Side-chain swaps in a minibinder against a NucS domain protein

How should a small protein cover a surface where oily side chains lie beside acidic and polar ones? Burying the first kind is rewarding, while burying the others without a partner is costly. This is the problem posed by our site on an endonuclease NucS C-terminal domain-containing protein. All structures and binding outcomes here are computed, and none comes from an assay.

Target: MTKTILSEEQKAQVVNFIKTKPEMNSKEIANILNYPVECVRSLKSHVTMGTYDKVIIDDDSEIDYEISLSMEKDLQTFLLNDLTQIEPGLKLVEKGKEYQIEVGRIDILAKDKNDEYVIIELKAGKAKDDALGQILGYMGFVSEALANGKPVRGYIIANDFEERLKYAVKNVPNVMLKAYKVNFSFVDINRS

Starting binder: MLYIVTSKYEDIEFETTINAANDEGAIAMARVAFRHFLIEFGLYTKEKKEFYVKMRGKDYILYV

Predicted starting complex, target first:
Amino acid sequence: MTKTILSEEQKAQVVNFIKTKPEMNSKEIANILNYPVECVRSLKSHVTMGTYDKVIIDDDSEIDYEISLSMEKDLQTFLLNDLTQIEPGLKLVEKGKEYQIEVGRIDILAKDKNDEYVIIELKAGKAKDDALGQILGYMGFVSEALANGKPVRGYIIANDFEERLKYAVKNVPNVMLKAYKVNFSFVDINRS
Amino acid sequence: MLYIVTSKYEDIEFETTINAANDEGAIAMARVAFRHFLIEFGLYTKEKKEFYVKMRGKDYILYV
Repeated sequence: MTKTILSEEQKAQVVNFIKTKPEMNSKEIANILNYPVECVRSLKSHVTMGTYDKVIIDDDSEIDYEISLSMEKDLQTFLLNDLTQIEPGLKLVEKGKEYQIEVGRIDILAKDKNDEYVIIELKAGKAKDDALGQILGYMGFVSEALANGKPVRGYIIANDFEERLKYAVKNVPNVMLKAYKVNFSFVDINRS
Repeated sequence: MLYIVTSKYEDIEFETTINAANDEGAIAMARVAFRHFLIEFGLYTKEKKEFYVKMRGKDYILYV
């Protein structure tokens, strides 16, 4: 049996139906999209087993890094246009975007309604343990160098969080996790 | 404010609801949403991808 003949873009259409309409079988998808049912069936099997997603994602670690950087930049732009989505009253510190300090670069440095510093660490997709070390280092520096002993708080913002990180922050009272979510509603385009 | 963002890539069209302060924020989040779509459906490659966005009656050509 030969490999599927679908292009990467055609595979996107099939995968879309598989993920958004789990009750729909391969024959129904093939009829709607006008693709060979054998190609659709093969792709549905790969998506069900996770081999399609894993192959794409795991092929190149540089691709994962570039996705992370590109997405973090856009997420930062989104948040900088309205920090109050994170917390009411939050305002950007002067030059608080990618604020340079001796121990690194803070993604967003802000102040709350009480004029106390808030540090925001952005992670594309799923945040891991390293985010906690990064933000704690930043909070320590800001507390000493900028906050004159006043409280400093932190947010780690990601789409999802490792279980270990979720447990770790339970013992770190000034760091909060905040998730952003993305939802899709697919549009029927086969009507005239 | 609430943006209903329609994104089109190849023969796929989807809507995303984005709460953004302005068009710049909505566009940035539309790009984030599209990257999540590519990753979740196993469609990401190292090639730049062009997609079309419609929101608030305006059309955009965006890249990720």

Each round makes swaps in the binder and compares the result with the parent, the best design so far.

1. I18L+A21D+E40R. Strand residue Ile18 grazes target Phe78, loop residue Ala21 rests on target Asp82, and helix residue Glu40 brushes target Phe184. How would you characterise the binding outcome? Prediction: greatly impaired binding, so the parent stays. Asp21 reaches target Asn81 but sits close to Asp82, and the binder shifts. Repulsion between the acids is a plausible cause, though the other swaps may contribute.

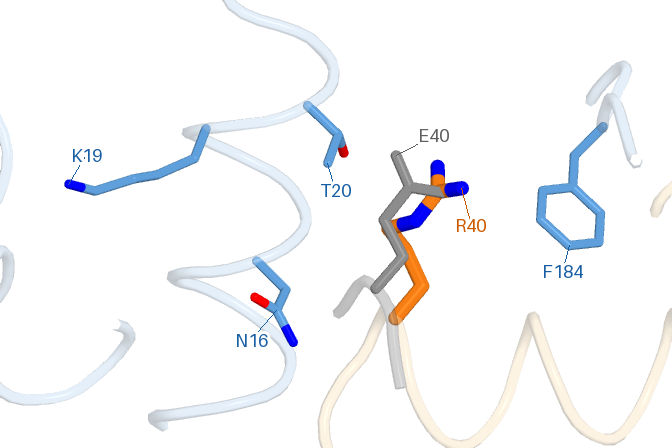
E40R, with the old side chain in gray, the new one in orange, and target Asn16, Lys19, Thr20 and Phe184 in blue. Each close-up shows one of several predicted models, with close polar atoms joined by dashes; the text counts only contacts that most of the models share.

2. E15D+E24Y+F37Y. Strand residue Glu15 pairs its backbone with target Ser185 and leans on Val187. In the helix, Glu24 meets target Thr77 and Asn81, while Phe37 meets target Phe184 and Phe186. Is the set favourable or unfavourable for binding? Prediction: unfavourable, and the parent stays. Asp15 keeps the backbone bond but loses Val187, Tyr24 only skims Asn81, and Tyr37 retains both rings. Thinner packing in a shifted pose may explain the decline.

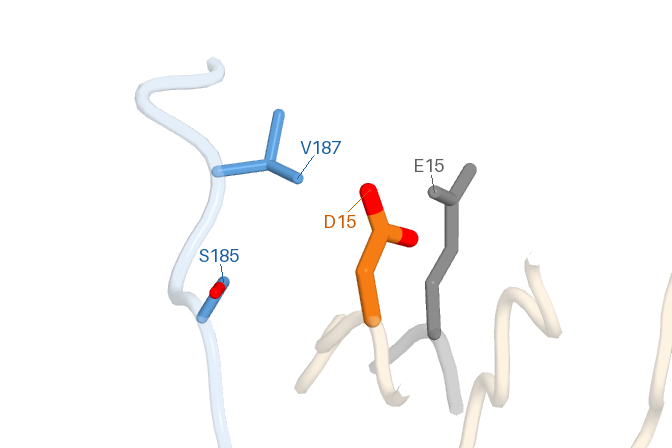
E15D beside target Ser185 and Val187.

3. H36W. Helix residue His36 lies against target Met71, Asn159 and Tyr180, hydrogen-bonding to the last. Is the swap expected to enhance or reduce affinity? Prediction: enhancing, and this becomes the parent. In an adjusted pose, Trp36 keeps Met71, Asn159 and the hydrogen bond, packs less on Tyr180, and reaches target Gly125. The larger indole probably fills more of this space while still offering a ring NH.

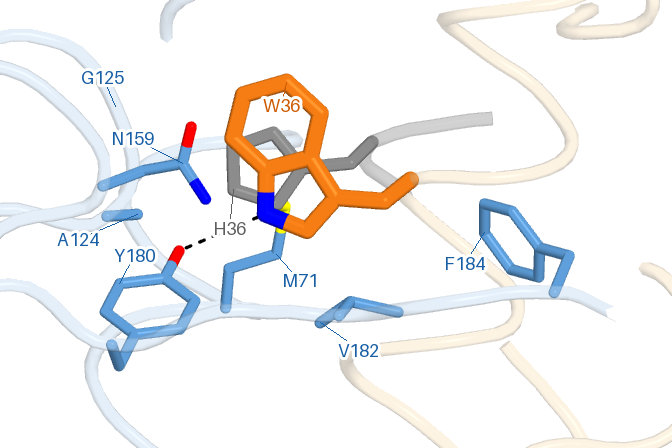
H36W among target Met71, Gly125, Asn159 and Tyr180.

4. R31I. Helix residue Arg31 packs against target Asp74 and forms a salt bridge with it. What is the binding outcome? Prediction: impaired binding, so the parent stays. Ile31 still touches Asp74 but cannot pair with its charge. The likely cost is replacing a salt bridge with hydrocarbon next to a carboxylate.

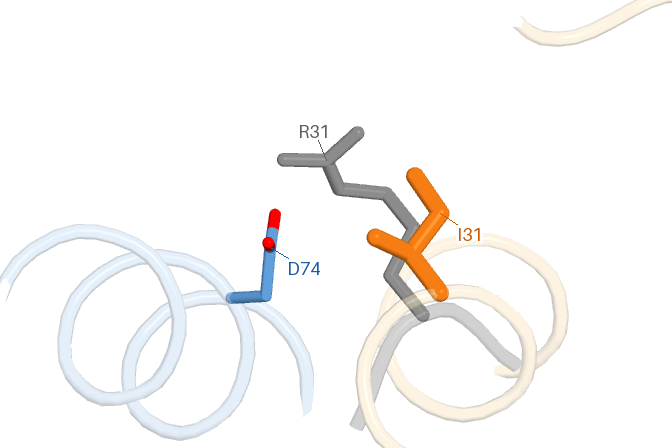
R31I beside target Asp74.

5. A20T+M29V+Y44I. Strand residue Ala20 grazes target Phe78, helix residue Met29 spans target Phe78 and Tyr180, and loop residue Tyr44 covers target Ile67. Favourable or unfavourable? Prediction: unfavourable, leaving the parent in place. Thr20 now packs on Phe78 and Ile44 keeps Ile67, but Val29 falls short of Tyr180. The binder also moves, breaking the hydrogen bond from its Arg35 to target Ser70. Lost reach at position 29 is one possible cause.

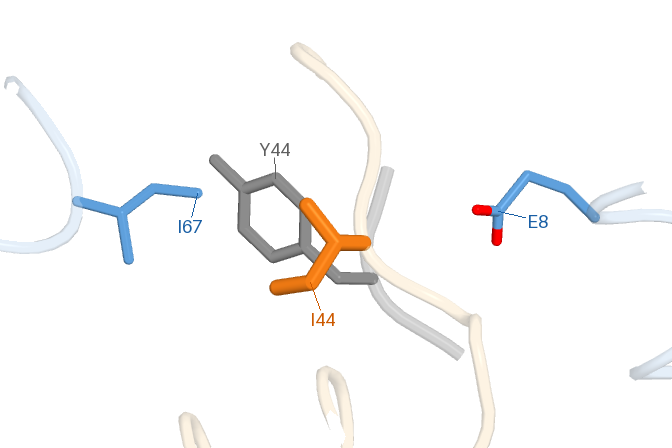
Y44I near target Glu8 and Ile67, with the old binder overlaid on the new pose.

6. T16I. Strand residue Thr16 hydrogen-bonds to the backbone of target Asn183. Should affinity rise or fall? Prediction: neither, and the parent stays. Ile16 gives up that bond and packs on target Phe184, while contacts with target Asp82 and Ile67 slip elsewhere. The gains and losses appear to cancel.

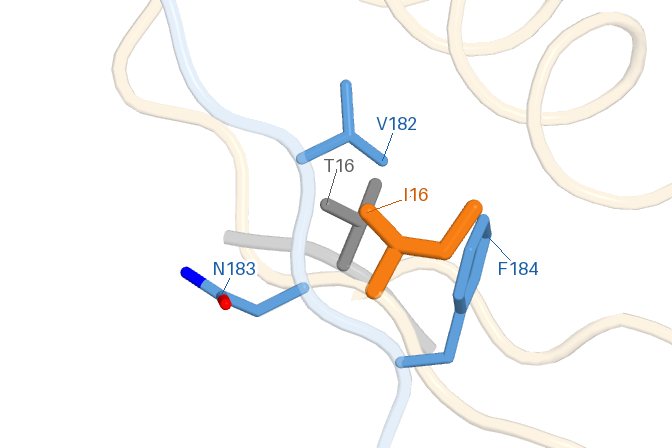
T16I beside target Val182, Asn183 and Phe184.

7. D11L+V32N+A33M. Loop residue Asp11 has no lasting target contact. In the helix, Val32 packs on target Asp74 and Tyr180, and Ala33 brushes target Val182 and Phe184. How does binding fare? Prediction: impaired binding, so the parent stays. Leu11 finds target Asn34 and Met33 packs on Val182. Asn32 hydrogen-bonds to the backbone of target Met71 but abandons both former partners. An amide may be a poor substitute for valine in this largely oily spot, although no swap is tested alone.

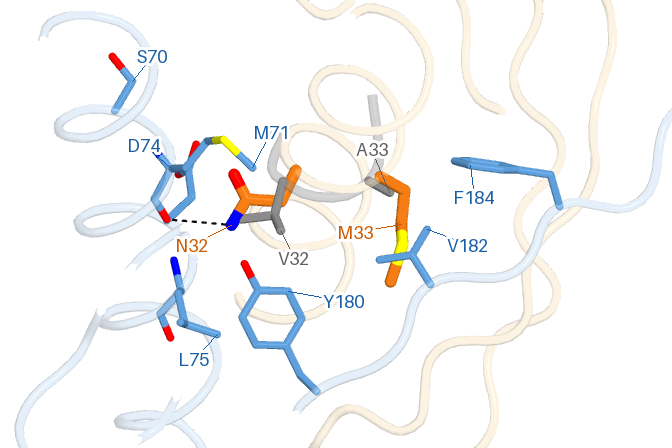
V32N+A33M among target Met71, Asp74, Leu75, Tyr180, Val182 and Phe184.

8. G25W+I39V+E47D. In the helix, Gly25 lies just within reach of target Phe78 and Asn81, and Ile39 packs on target Ile67. Loop residue Glu47 has no steady partner. Is this favourable or unfavourable? Prediction: strongly unfavourable, and the parent stays. No reliable bound arrangement emerges, so contacts cannot explain the result. One guess is that tryptophan cannot fit where glycine lets the helix approach closely.

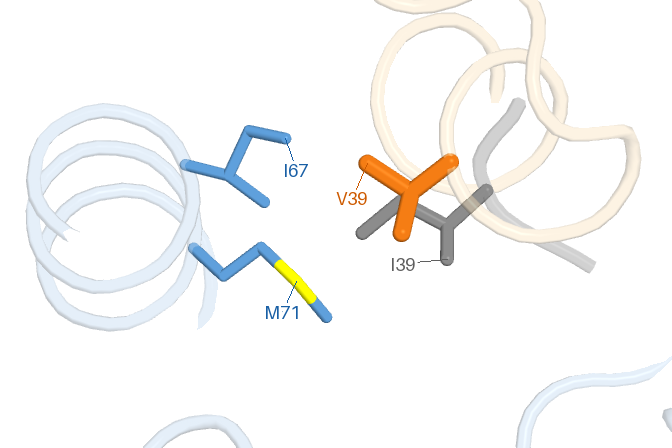
I39V beside target Ile67 and Met71.

9. T16I+M29F+R35Y. Thr16 bonds to the backbone of target Asn183, and Met29 touches target Phe78 and Tyr180. Helix residue Arg35 packs on target Ser70 and Met71, with a hydrogen bond to Ser70 and a salt bridge to Asp74. Do you expect enhanced or reduced affinity? Prediction: enhanced, and all three swaps enter the parent. Ile16 meets target Phe184, Phe29 adds target Val182, and Tyr35 trades the polar bonds for packing that extends to target Ile67. Since T16I alone looks neutral, the broader cover from one or both new rings probably accounts for the gain.

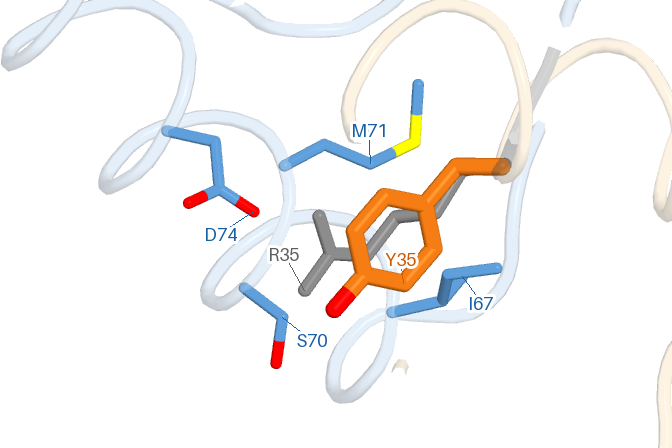
R35Y beside target Ile67, Ser70, Met71 and Asp74.

10. F14A+G42D+Y44F. Strand residue Phe14 lies on target Phe184 and Phe186. In the loop, Gly42 skims target Gln13, Asn16 and Phe17, and Tyr44 covers target Ile67. How would you describe the outcome? Prediction: greatly impaired binding, so the parent stays. Ala14 loses Phe186, Phe44 keeps Ile67, and Asp42 meets target Arg41 and Ser42 in a changed pose. Removing a ring from the aromatic cluster is a likely cost, though losing glycine's flexibility could also matter.

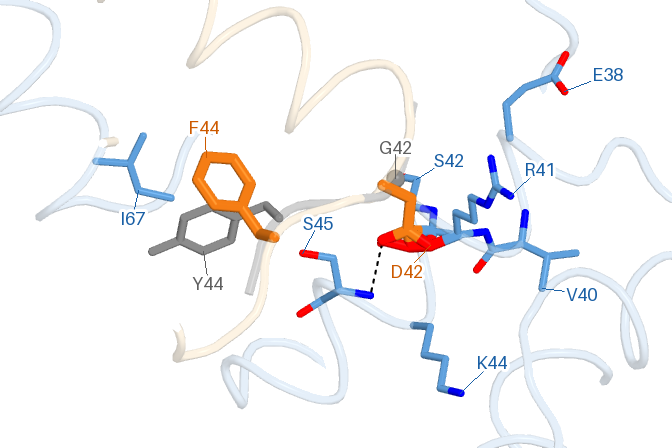
G42D+Y44F near target Arg41, Ser42 and Ile67, with the old binder overlaid on the new pose.

11. E15D. In this parent, Glu15 holds target Ser185 through a backbone hydrogen bond. Is the swap favourable or unfavourable? Prediction: neither; it looks neutral, and the parent stays. Asp15 keeps that bond, although the pose shifts and binder Glu13 loses its backbone bond to target Val187. Main-chain pairing presumably cares little which acid is attached. This hints that the other swaps drive the predicted decline in round 2, though the parent differs.

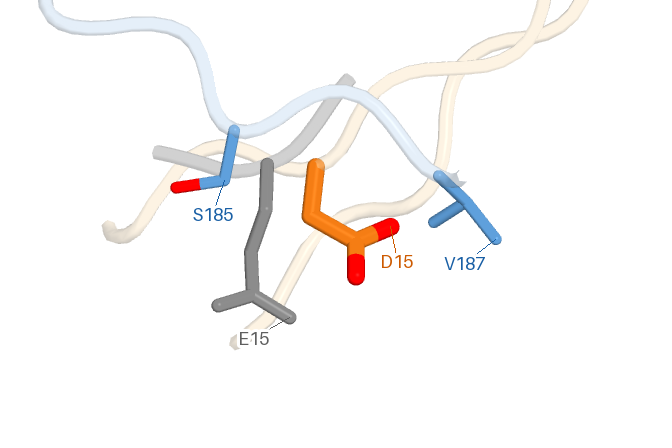
E15D alongside target Ser185 and Val187.

12. F14W+E40L+T45D. Phe14 packs on target Phe184 and Phe186, Glu40 brushes target Thr20, Lys21 and Phe184, and loop residue Thr45 has no lasting contact. Is the set expected to enhance or reduce affinity? Prediction: enhancing, and all three swaps are carried forward. The pose shifts, with Trp14 keeping both rings, Leu40 grazing Phe184 and Asp45 still unengaged. A broader ring on the phenylalanine pair could help, as could removing a charge near it, but the contacts do not settle which.

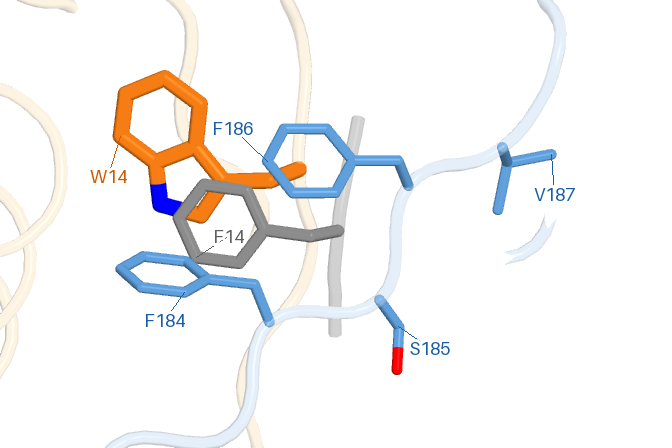
F14W beside target Phe184, Ser185, Phe186 and Val187.

13. F29M+Y35R+L40A. Phe29 covers target Phe78, Tyr180 and Val182, Tyr35 covers target Ile67, Ser70 and Met71, and Leu40 grazes target Phe184. What happens to binding? Prediction: impaired binding, so the parent stays. Met29 loses Val182, Arg35 loses Ser70 without regaining its salt bridge, and Ala40 only brushes target Ile57. As the binder shifts, its Ile39 also leaves Ile67 and Met71. This supports the reading of round 9, without separating the two rings from each other or from Leu40.

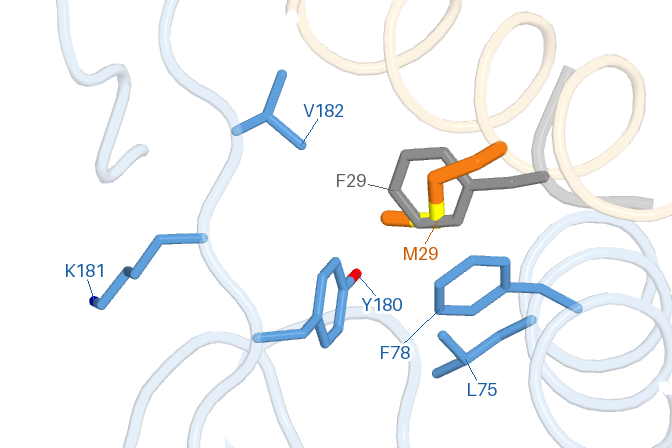
F29M among target Leu75, Phe78, Tyr180 and Val182.

14. N19S+N22H+A28V. Strand residue Asn19 makes a backbone hydrogen bond to target Gln85, loop residue Asn22 bonds to target Asn81, and helix residue Ala28 nestles against target Thr77 and Phe78. Favourable or unfavourable? Prediction: strongly unfavourable, and the parent stays. Both hydrogen bonds disappear. Val28 adds target Asp74, but binder Val32 loses target Leu75 and Tyr180, and binder Ala33 loses target Val182. The branched valine may prop the helix away, compounding the polar losses.

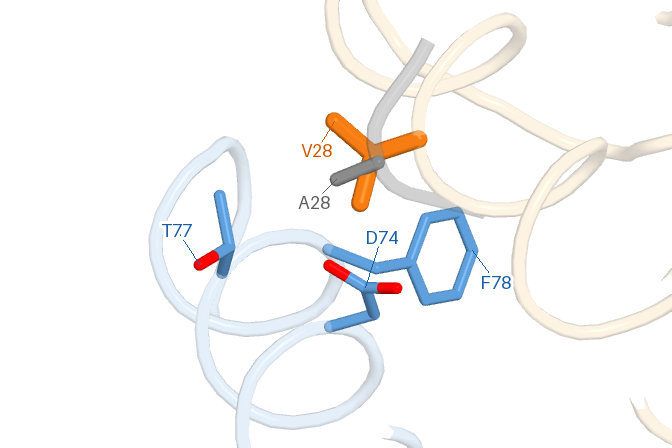
A28V beside target Asp74, Thr77 and Phe78.

15. E13D+F41Y+L43T. Strand residue Glu13 skims target Phe186, Val187 and Ile189, helix residue Phe41 packs on target Phe186, and loop residue Leu43 has no steady partner. Should affinity rise or fall? Prediction: a large fall, so the parent stays. Asp13 packs on Ile189, Tyr41 keeps Phe186, and Thr43 remains unengaged. The binder shifts, gaining contact with target Thr77 and Asn81 but losing the Gln85 bond and the contact of its Ile39 with target Ile67. These modest changes do not explain so large an effect.

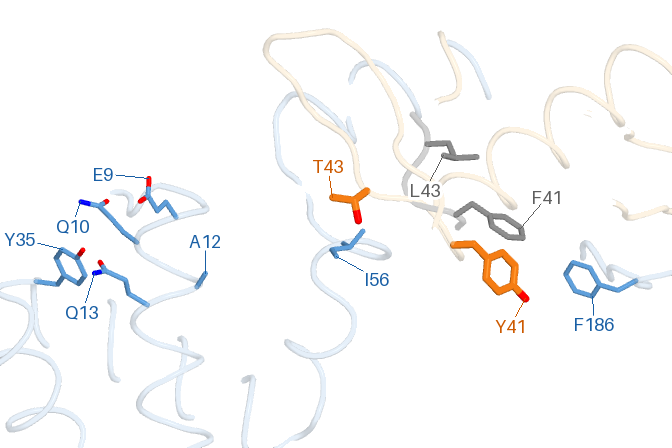
F41Y+L43T near target Gln10, Ala12, Gln13, Ile56 and Phe186.

16. I16Q+N22Q+L40Y. Ile16 packs on target Phe184, Asn22 hydrogen-bonds to target Asn81, and Leu40 lightly touches Phe184. How would you characterise the outcome? Prediction: greatly impaired binding, and the parent stays. The model finds no dependable pose, so there are no new contacts to read. Crowding by the larger side chains is conceivable, but no single swap can be blamed.

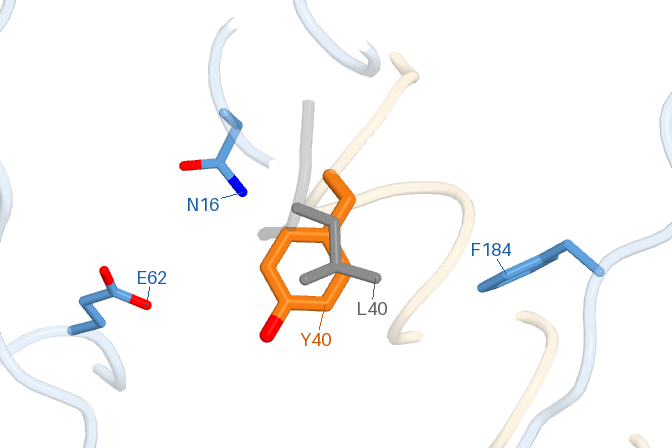
L40Y near target Asn16, Glu62 and Phe184, with the variant overlaid on the earlier design's pose.

The best design overall comes from round 12 and carries F14W+T16I+M29F+R35Y+H36W+E40L+T45D. It is predicted to bind far better than the starting design, with a confidently modelled interface.

Final binder: MLYIVTSKYEDIEWEITINAANDEGAIAFARVAFYWFLILFGLYDKEKKEFYVKMRGKDYILYV

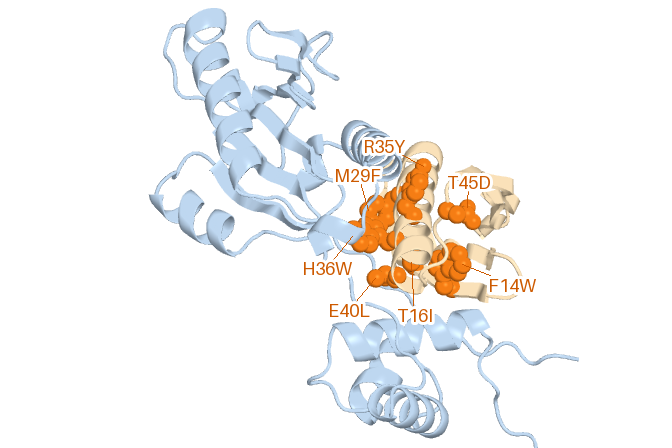
The whole final complex, with the target in pale blue, the binder in pale orange, and side chains that differ from the start as orange spheres.

What does this target want? The predictions favour broad aromatic cover from the binder's helix: Phe29 over target Phe78, Tyr180 and Val182; Tyr35 over target Ile67, Ser70 and Met71; and Trp36 beside target Met71 and Gly125, hydrogen-bonded to Tyr180. Of these, only Trp36 shows its benefit as a single swap. Binder Trp14, Phe37 and Phe41 gather around the target's Phe184 and Phe186 pair, while binder Val32 and Ile39 supply compact hydrophobic packing.

The predictions also favour a positive partner for target Asp74 at binder position 31. The best design retains hydrogen bonds from binder Asn22 to target Asn81 and from the backbone of binder Asn19 to target Gln85. Binder position 15 pairs with target Ser185 through the backbone and accepts either acid, and position 16 accepts threonine or isoleucine.

The clearest thing to avoid is trading Arg31's salt bridge for hydrocarbon. More tentatively, since these swaps come in groups, the predictions disfavour an acid at binder position 21 beside target Asp82, extra bulk at binder positions 25 and 28, an amide at 32, and small side chains at 14 or 29.